# Mutating a minibinder against ribosome maturation factor RimM

The target is ribosome maturation factor RimM from Bdellovibrionota.

Target sequence: MKKEDLVKLAFVAHPHGIKGEAEIRLINDNPEESILDDEMKVWLFPSSPKSKIKTTGEEWTIAKIRFGNKVICQFEGIKDRTHLESLIPFEIYLDRESFPEPEDDEIYLVDLVDMDVVNQEGVKVGKLESFSDNGMQYLFDVRMDTGEVVTLPYVDAFFPEIDMEEKKITMIMPEYTE

Starting minibinder: PSLLRRFFESAAEQMMEEGPSERDGEALKQFYNYNSKRGRLSDDDKRFMEETIREYLRKVREAR

Computed backbone of the complex, before any changes:
């Protein structure tokens, strides 16, 4: 399983307690939007040379995860703090095919990557290359068919409509006058 | 003007036309901050965007 085929969901740098539990930092900082759950098989990748996790990744199972003021996870096979400390820091990844079906109003932003970006008239002008979260708003990196990348906030003034059925993202294109 | 400047101008004009808001002012600031940090804006574009954001936020305050 190649890392580039997986979706990063969380970062882990701190143990919790003495029995091998870990504090999880979710990428989107919203536990209600997290798809992590008990008994899920996930991929762990080291984020530092100090981690004993193989750089090619390791498959681990979440024994239990709970969402409170902190997100706390126990992995199968990790029994104490010393063992966990040998593995941190690491990142948690999941195969997209393992995501639950989105609810009717829900859009997974990872599903928008590689969709066509069209102008207000439906004409293709580029593709969504990637997105990021700066803590306040999502930012979309659009690769224009002309070759450049433009990074725009995900707000209605730039992206008024997403059509998941047609796989099109509408982007407001500037007009020239004069 | 650069493509990024054209996107900025178009969005700022639309946002002003629809009525100034703090949310849209923040979107303009995020546009500027993100692209500036990545070296995508000329000094002239930076000055233009900073002035436009300042004027936009002034109008947000006036609309209260």
């Amino acid at each position: 399983m190649k890392k580039e085929d997986l979706v990063k969901l969380a970062f882990v740098a701190h143990p919790h307690g003495i029995k091998g539990e870990a504090e999880i930092r979710l990428i989107n900082d919203n536990p209600e939007e997290s798809i992590l759950d008990d008994e899920m098989k996930v991929w762990l990748f080291p984020s530092s040379p100090k981690s004993k996790i193989k750089t090619t990744g390791e498959e681990w199972t979440i024994a239990k995860i709970r969402f409170g003021n902190k997100v706390i996870c126990q992995f199968e096979g990790i029994k104490d703090r010393t063992h966990l400390e040998s593995l941190i820091p690491f990142e948690i990844y999941l195969d997209r095919e393992s995501f639950p079906e989105p609810e009717d109003d829900e859009i997974y932003l990872v599903d928008l990557v590689d969709m066509d970006v069209v102008n207000q008239e439906g004409v293709k002008v580029g593709k969504l290359e990637s997105f990021s979260d700066n803590g306040m708003q999502y930012l979309f990196d659009v690769r224009m068919d002309t070759g450049e990348v433009v990074t725009l906030p995900y707000v209605d003034a730039f992206f008024p409509e997403i059509d998941m059925e047609e796989k099109k993202i509408t982007m407001i294109m500037p007009e020239y006058t004069e | 003007p650069s493509l990024l400047r054209r996107f900025f101008e178009s969005a700022a004009e639309q946002m002003m036309e629809e009525g100034p808001s703090e949310r849209d002012g923040e979107a303009l600031k995020q546009f500027y901050n993100y692209n500036s940090k990545r070296g995508r804006l000329s000094d002239d574009d930076k000055r233009f965007m900073e002035e436009t954001i300042r004027e936009y936020l002034r109008k947000v305050r006036e609309a209260r």

Every structure and every effect on binding described here comes from computational prediction, not from measurement.

## Variant 1: p.Tyr34Val

The first mutation replaces Tyr34, in the binder's second helix, with valine. The starting design has no reliably modelled placement on RimM, so the tyrosine's contacts are unknown.

The variant is predicted to bind far more tightly and becomes the template, the design on which further mutations are made. Val34 packs against target Leu139 and Thr151. These strand residues probably accommodate a compact, nonpolar side chain more readily than a large ring.

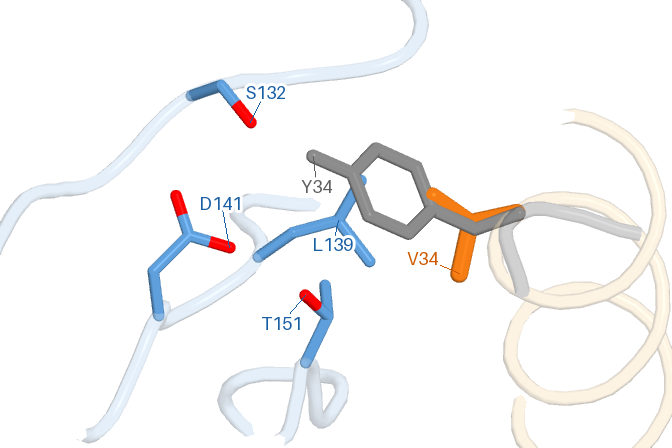
The p.Tyr34Val site, with the old side chain in gray, the new one in orange, and target Ser132, Leu139, Asp141 and Thr151 in blue. In every panel, a dashed line is a polar contact in that particular model; the text counts only contacts that most of the models share.

## Variant 2: p.Asn35Gln

Binder Asn35, next along helix 2, hydrogen-bonds to the backbone of target Thr151. Glutamine keeps the amide and adds one methylene group.

This variant ranks far lower than the template, and its position on the target becomes uncertain. A backbone partner has little freedom to move, so the bond probably depends on asparagine's shorter reach.

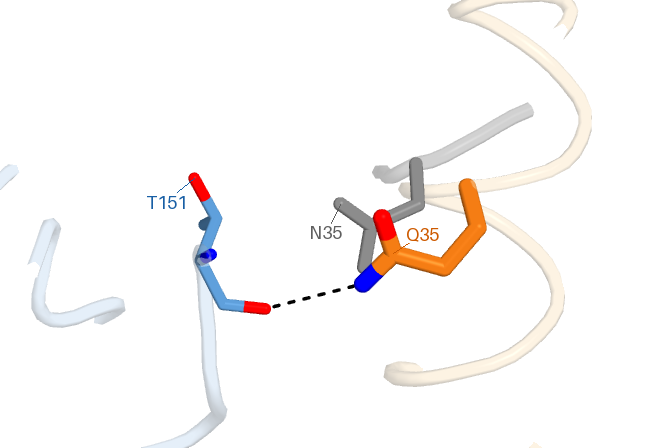
The p.Asn35Gln mutation beside target Thr151.

## Variant 3: p.Phe7Tyr

In binder helix 1, Phe7 lies against target Val150, Leu152, Phe158, Met171, Met173 and Pro174. Tyrosine adds a hydroxyl to its ring.

The mutation is predicted to diminish binding sharply, and no dependable complex emerges. A likely reason is that this hydrophobic patch offers a buried hydroxyl neither room nor a hydrogen-bonding partner.

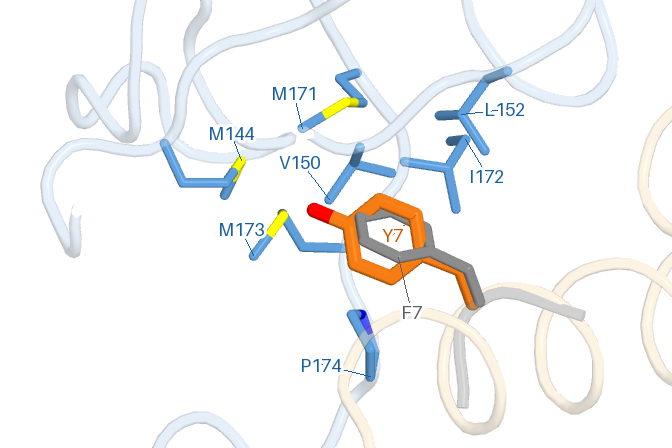
The p.Phe7Tyr site among target Val150, Leu152, Met171, Met173 and Pro174.

## Variant 4: p.Arg40Lys

Arg40, in the binder loop after helix 2, donates a hydrogen bond to target Thr151. Lysine retains the positive charge but lacks the guanidinium group.

Predicted binding is essentially unchanged, and the template keeps arginine. Lys40 only grazes target Val149, while binder Arg6 gains a contact with target Tyr176. Either the lost hydrogen bond matters little, or the new contact offsets it.

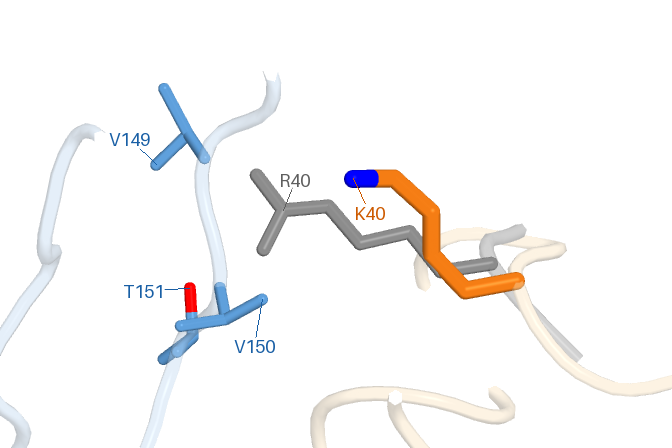
The p.Arg40Lys mutation with target Val149, Val150 and Thr151.

## Variant 5: p.Arg38Phe

Binder Arg38, in helix 2, forms a salt bridge with target Asp141 and a hydrogen bond with target Thr151. Here an uncharged aromatic ring takes its place.

The modelled interface deteriorates severely, leaving no trustworthy docked arrangement. Phenylalanine can make neither polar interaction, and its rigid bulk is probably a poor neighbour for a carboxylate.

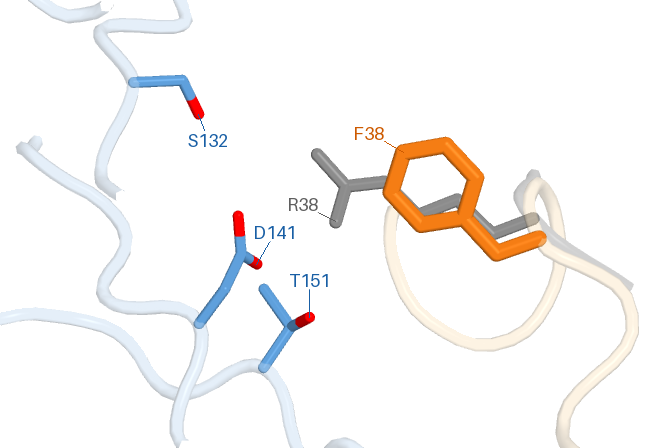
The p.Arg38Phe site with target Ser132, Asp141 and Thr151.

## Variant 6: p.Glu26Arg

This mutation reverses the charge of binder Glu26, which rests against target Met136 from the early part of helix 2.

The variant is predicted to bind more weakly. Arg26 makes only a glancing contact with the methionine, so reduced packing may be responsible. A positive charge also tends to be less favorable near a helix's amino end.

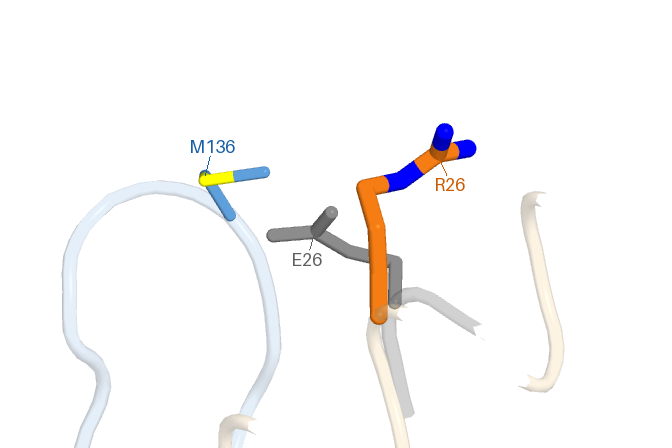
The p.Glu26Arg mutation beside target Met136.

## Variant 7: p.Leu3Tyr

Leu3, near the start of binder helix 1, contacts target Glu148 and Val150. Tyrosine puts a longer, flatter side chain there.

The design ranks far below the template and cannot be placed on RimM with confidence. The ring may be unable to fit a space that suits leucine's branched shape.

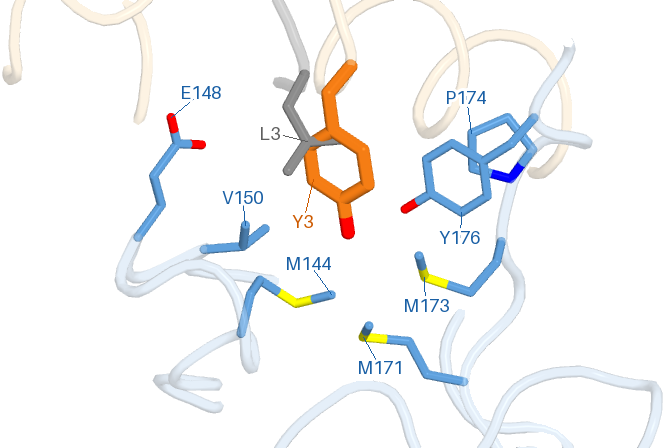
The p.Leu3Tyr site with target residues including Met144, Glu148, Val150 and Met171.

## Variant 8: p.Leu3Ile

The same binder leucine, packed against target Glu148 and Val150, now becomes isoleucine. Size is preserved, but the branch moves closer to the backbone.

Much weaker binding is predicted. Ile3 still meets target Val150 but no longer packs against Glu148. Together with the tyrosine result, this suggests that the position depends on shape as well as hydrophobicity.

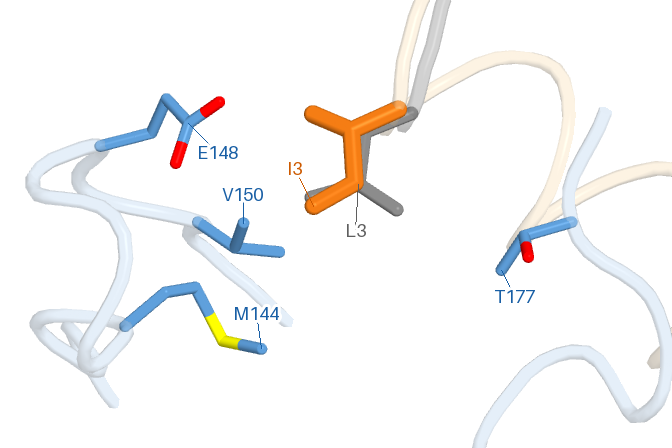
The p.Leu3Ile mutation with target Met144, Glu148, Val150 and Thr177.

## Variant 9: p.Gln30Lys

From binder helix 2, Gln30 reaches a target loop, hydrogen-bonding to Asn134 and leaning on Gln137. Lysine substitutes a long, positively charged side chain.

The variant is predicted to bind far worse, with no well-defined bound position. One plausible explanation is that lysine's length and charge are hard to accommodate so close to the loop.

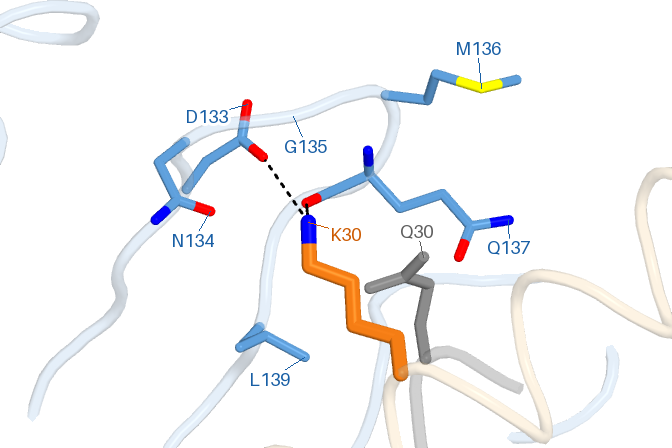
The p.Gln30Lys site with target residues including Asn134, Met136, Gln137 and Leu139.

## Variant 10: p.Val34His

Binder Val34, carried forward from variant 1, sits against target Leu139 and Thr151. Histidine introduces a polar aromatic ring.

This mutation is predicted to diminish binding greatly. As with the original tyrosine, no convincing complex forms, which supports the inference that the site prefers a small aliphatic group.

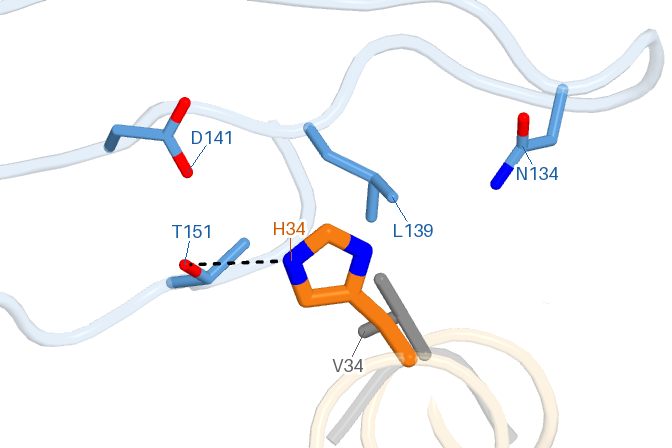
The p.Val34His mutation with target Asn134, Leu139, Asp141 and Thr151.

## Variant 11: p.Ala27Arg

The methyl group of binder Ala27, in helix 2, touches Val155 in a target loop. Arginine is much larger and carries a charge.

The ranking falls steeply, and the binder's placement becomes unreliable. Arginine probably crowds a close, nonpolar contact between the helix and the target.

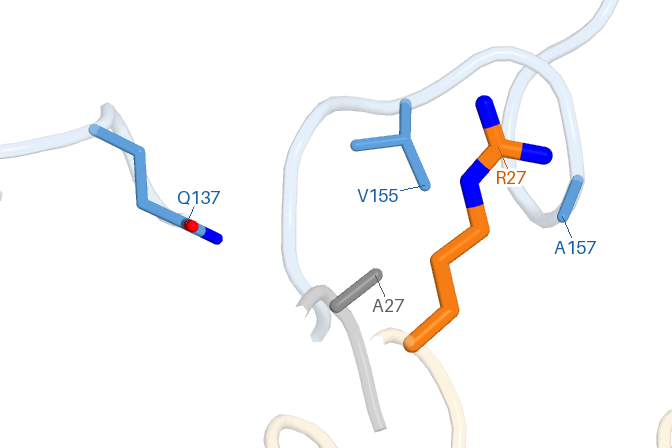
The p.Ala27Arg site with target Gln137, Val155 and Ala157.

## Variant 12: p.Arg38Pro

Proline now replaces binder Arg38, the helix 2 partner of target Asp141 and Thr151.

The variant ranks lower than the template. Pro38 makes no consistent contact with RimM, and binder Arg40 also loses its hydrogen bond to target Thr151, perhaps because proline distorts the end of the helix. Both replacements of Arg38 point to the value of its polar bonds, although the contacts do not explain why proline costs less than phenylalanine.

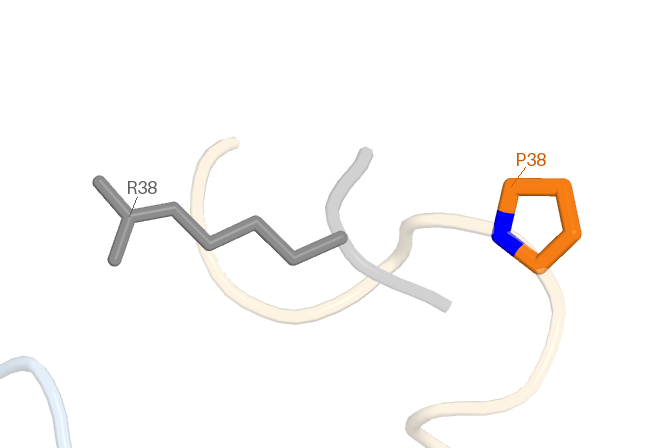
The p.Arg38Pro site, with the template binder superimposed on the variant's pose.

## Variant 13: p.Arg40Leu

Binder Arg40, the loop residue hydrogen-bonded to target Thr151, is exchanged for nonpolar leucine.

The modelled interface deteriorates, and Leu40 finds no lasting partner on the target. Since lysine gives up the same hydrogen bond without an evident penalty, the cost here may come from losing a charged, flexible side chain.

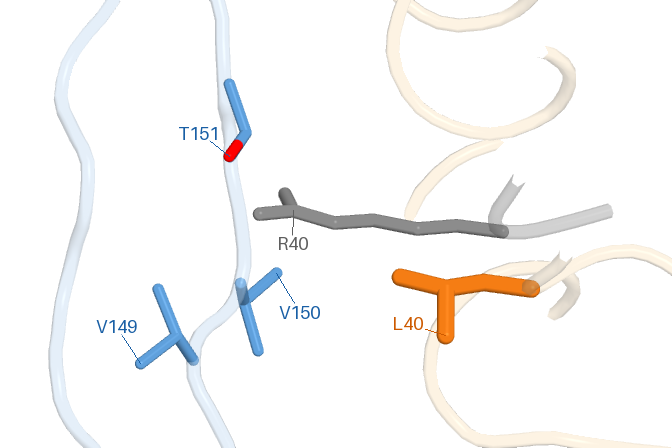
The p.Arg40Leu mutation with target Val149, Val150 and Thr151.

## Variant 14: p.Ser10Tyr

Ser10, in binder helix 1, nestles against target Pro174. Tyrosine also has a hydroxyl, but carries it on a bulky ring.

Binding is predicted to be far weaker, and the model settles on no reliable arrangement. Aromatic rings often stack well on proline, but the helix probably lies too close here to admit one.

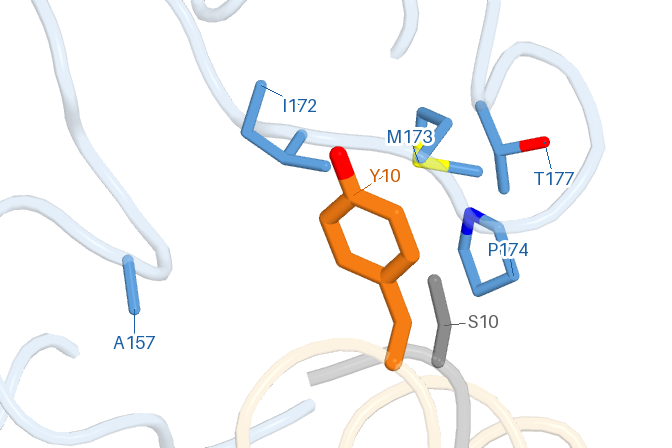
The p.Ser10Tyr site with target Ala157, Ile172, Met173, Pro174 and Thr177.

## Variant 15: p.Gln30Ala

Binder Gln30, with its hydrogen bond to target Asn134 and its packing against target Gln137, is trimmed to alanine.

The mutation is predicted to boost binding greatly, and this variant becomes the template. Ala30 only brushes target Asn134, Gln137, Leu139 and Pro153, while binder Arg6 gains packing against target Tyr176. That contact also appears in variant 4 without a net benefit, so the contacts alone do not explain the gain. Alanine may let helix 2 seat more comfortably, which would fit the poor result with lysine, and it also favors helical structure.

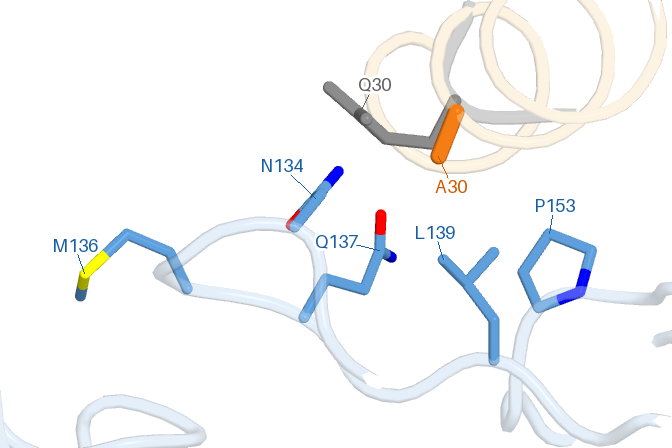
The p.Gln30Ala mutation with target Asn134, Met136, Gln137, Leu139 and Pro153.

## What RimM wants from a binder

The highest-ranking design is p.Gln30Ala/p.Tyr34Val. It has a confidently modelled interface and is predicted to bind far better than the starting design.

Final sequence: PSLLRRFFESAAEQMMEEGPSERDGEALKAFYNVNSKRGRLSDDDKRFMEETIREYLRKVREAR

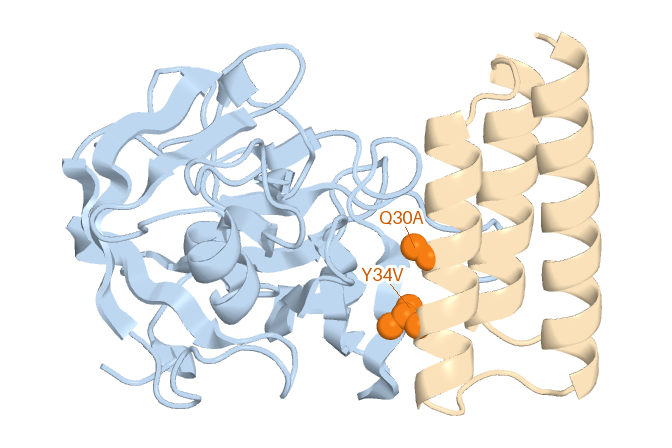
The whole complex, with RimM in pale blue, the binder in pale orange, and the side chains of p.Gln30Ala/p.Tyr34Val as orange spheres.

On binder helix 1, the predictions favor closely fitted hydrophobic side chains: Phe7 in the patch around target Leu152, Phe158 and Met173, and Leu3 against target Glu148 and Val150. Binder Leu4, Ala11 and Met15, with Phe31 from helix 2, extend this nonpolar face, and binder Arg6 hydrogen-bonds to the backbone of target Tyr176. These supporting positions are untested by mutation.

Where the helices appear to approach RimM closely, the predictions favor small binder residues: Ser10, Ala27, Ala30 and Val34. Both large gains come from shrinking a side chain, in one case at the expense of a hydrogen bond.

Among polar binder residues, they favor Asn35 for the backbone of target Thr151, Arg38 for target Asp141 and Thr151, and Glu26 over arginine beside target Met136. Binder position 40 accepts arginine or lysine more readily than leucine.

The changes to avoid, according to the predictions, are added bulk or positive charge at the small positions, loss of the Arg38 salt bridge, and even the seemingly conservative swaps p.Leu3Ile, p.Phe7Tyr and p.Asn35Gln.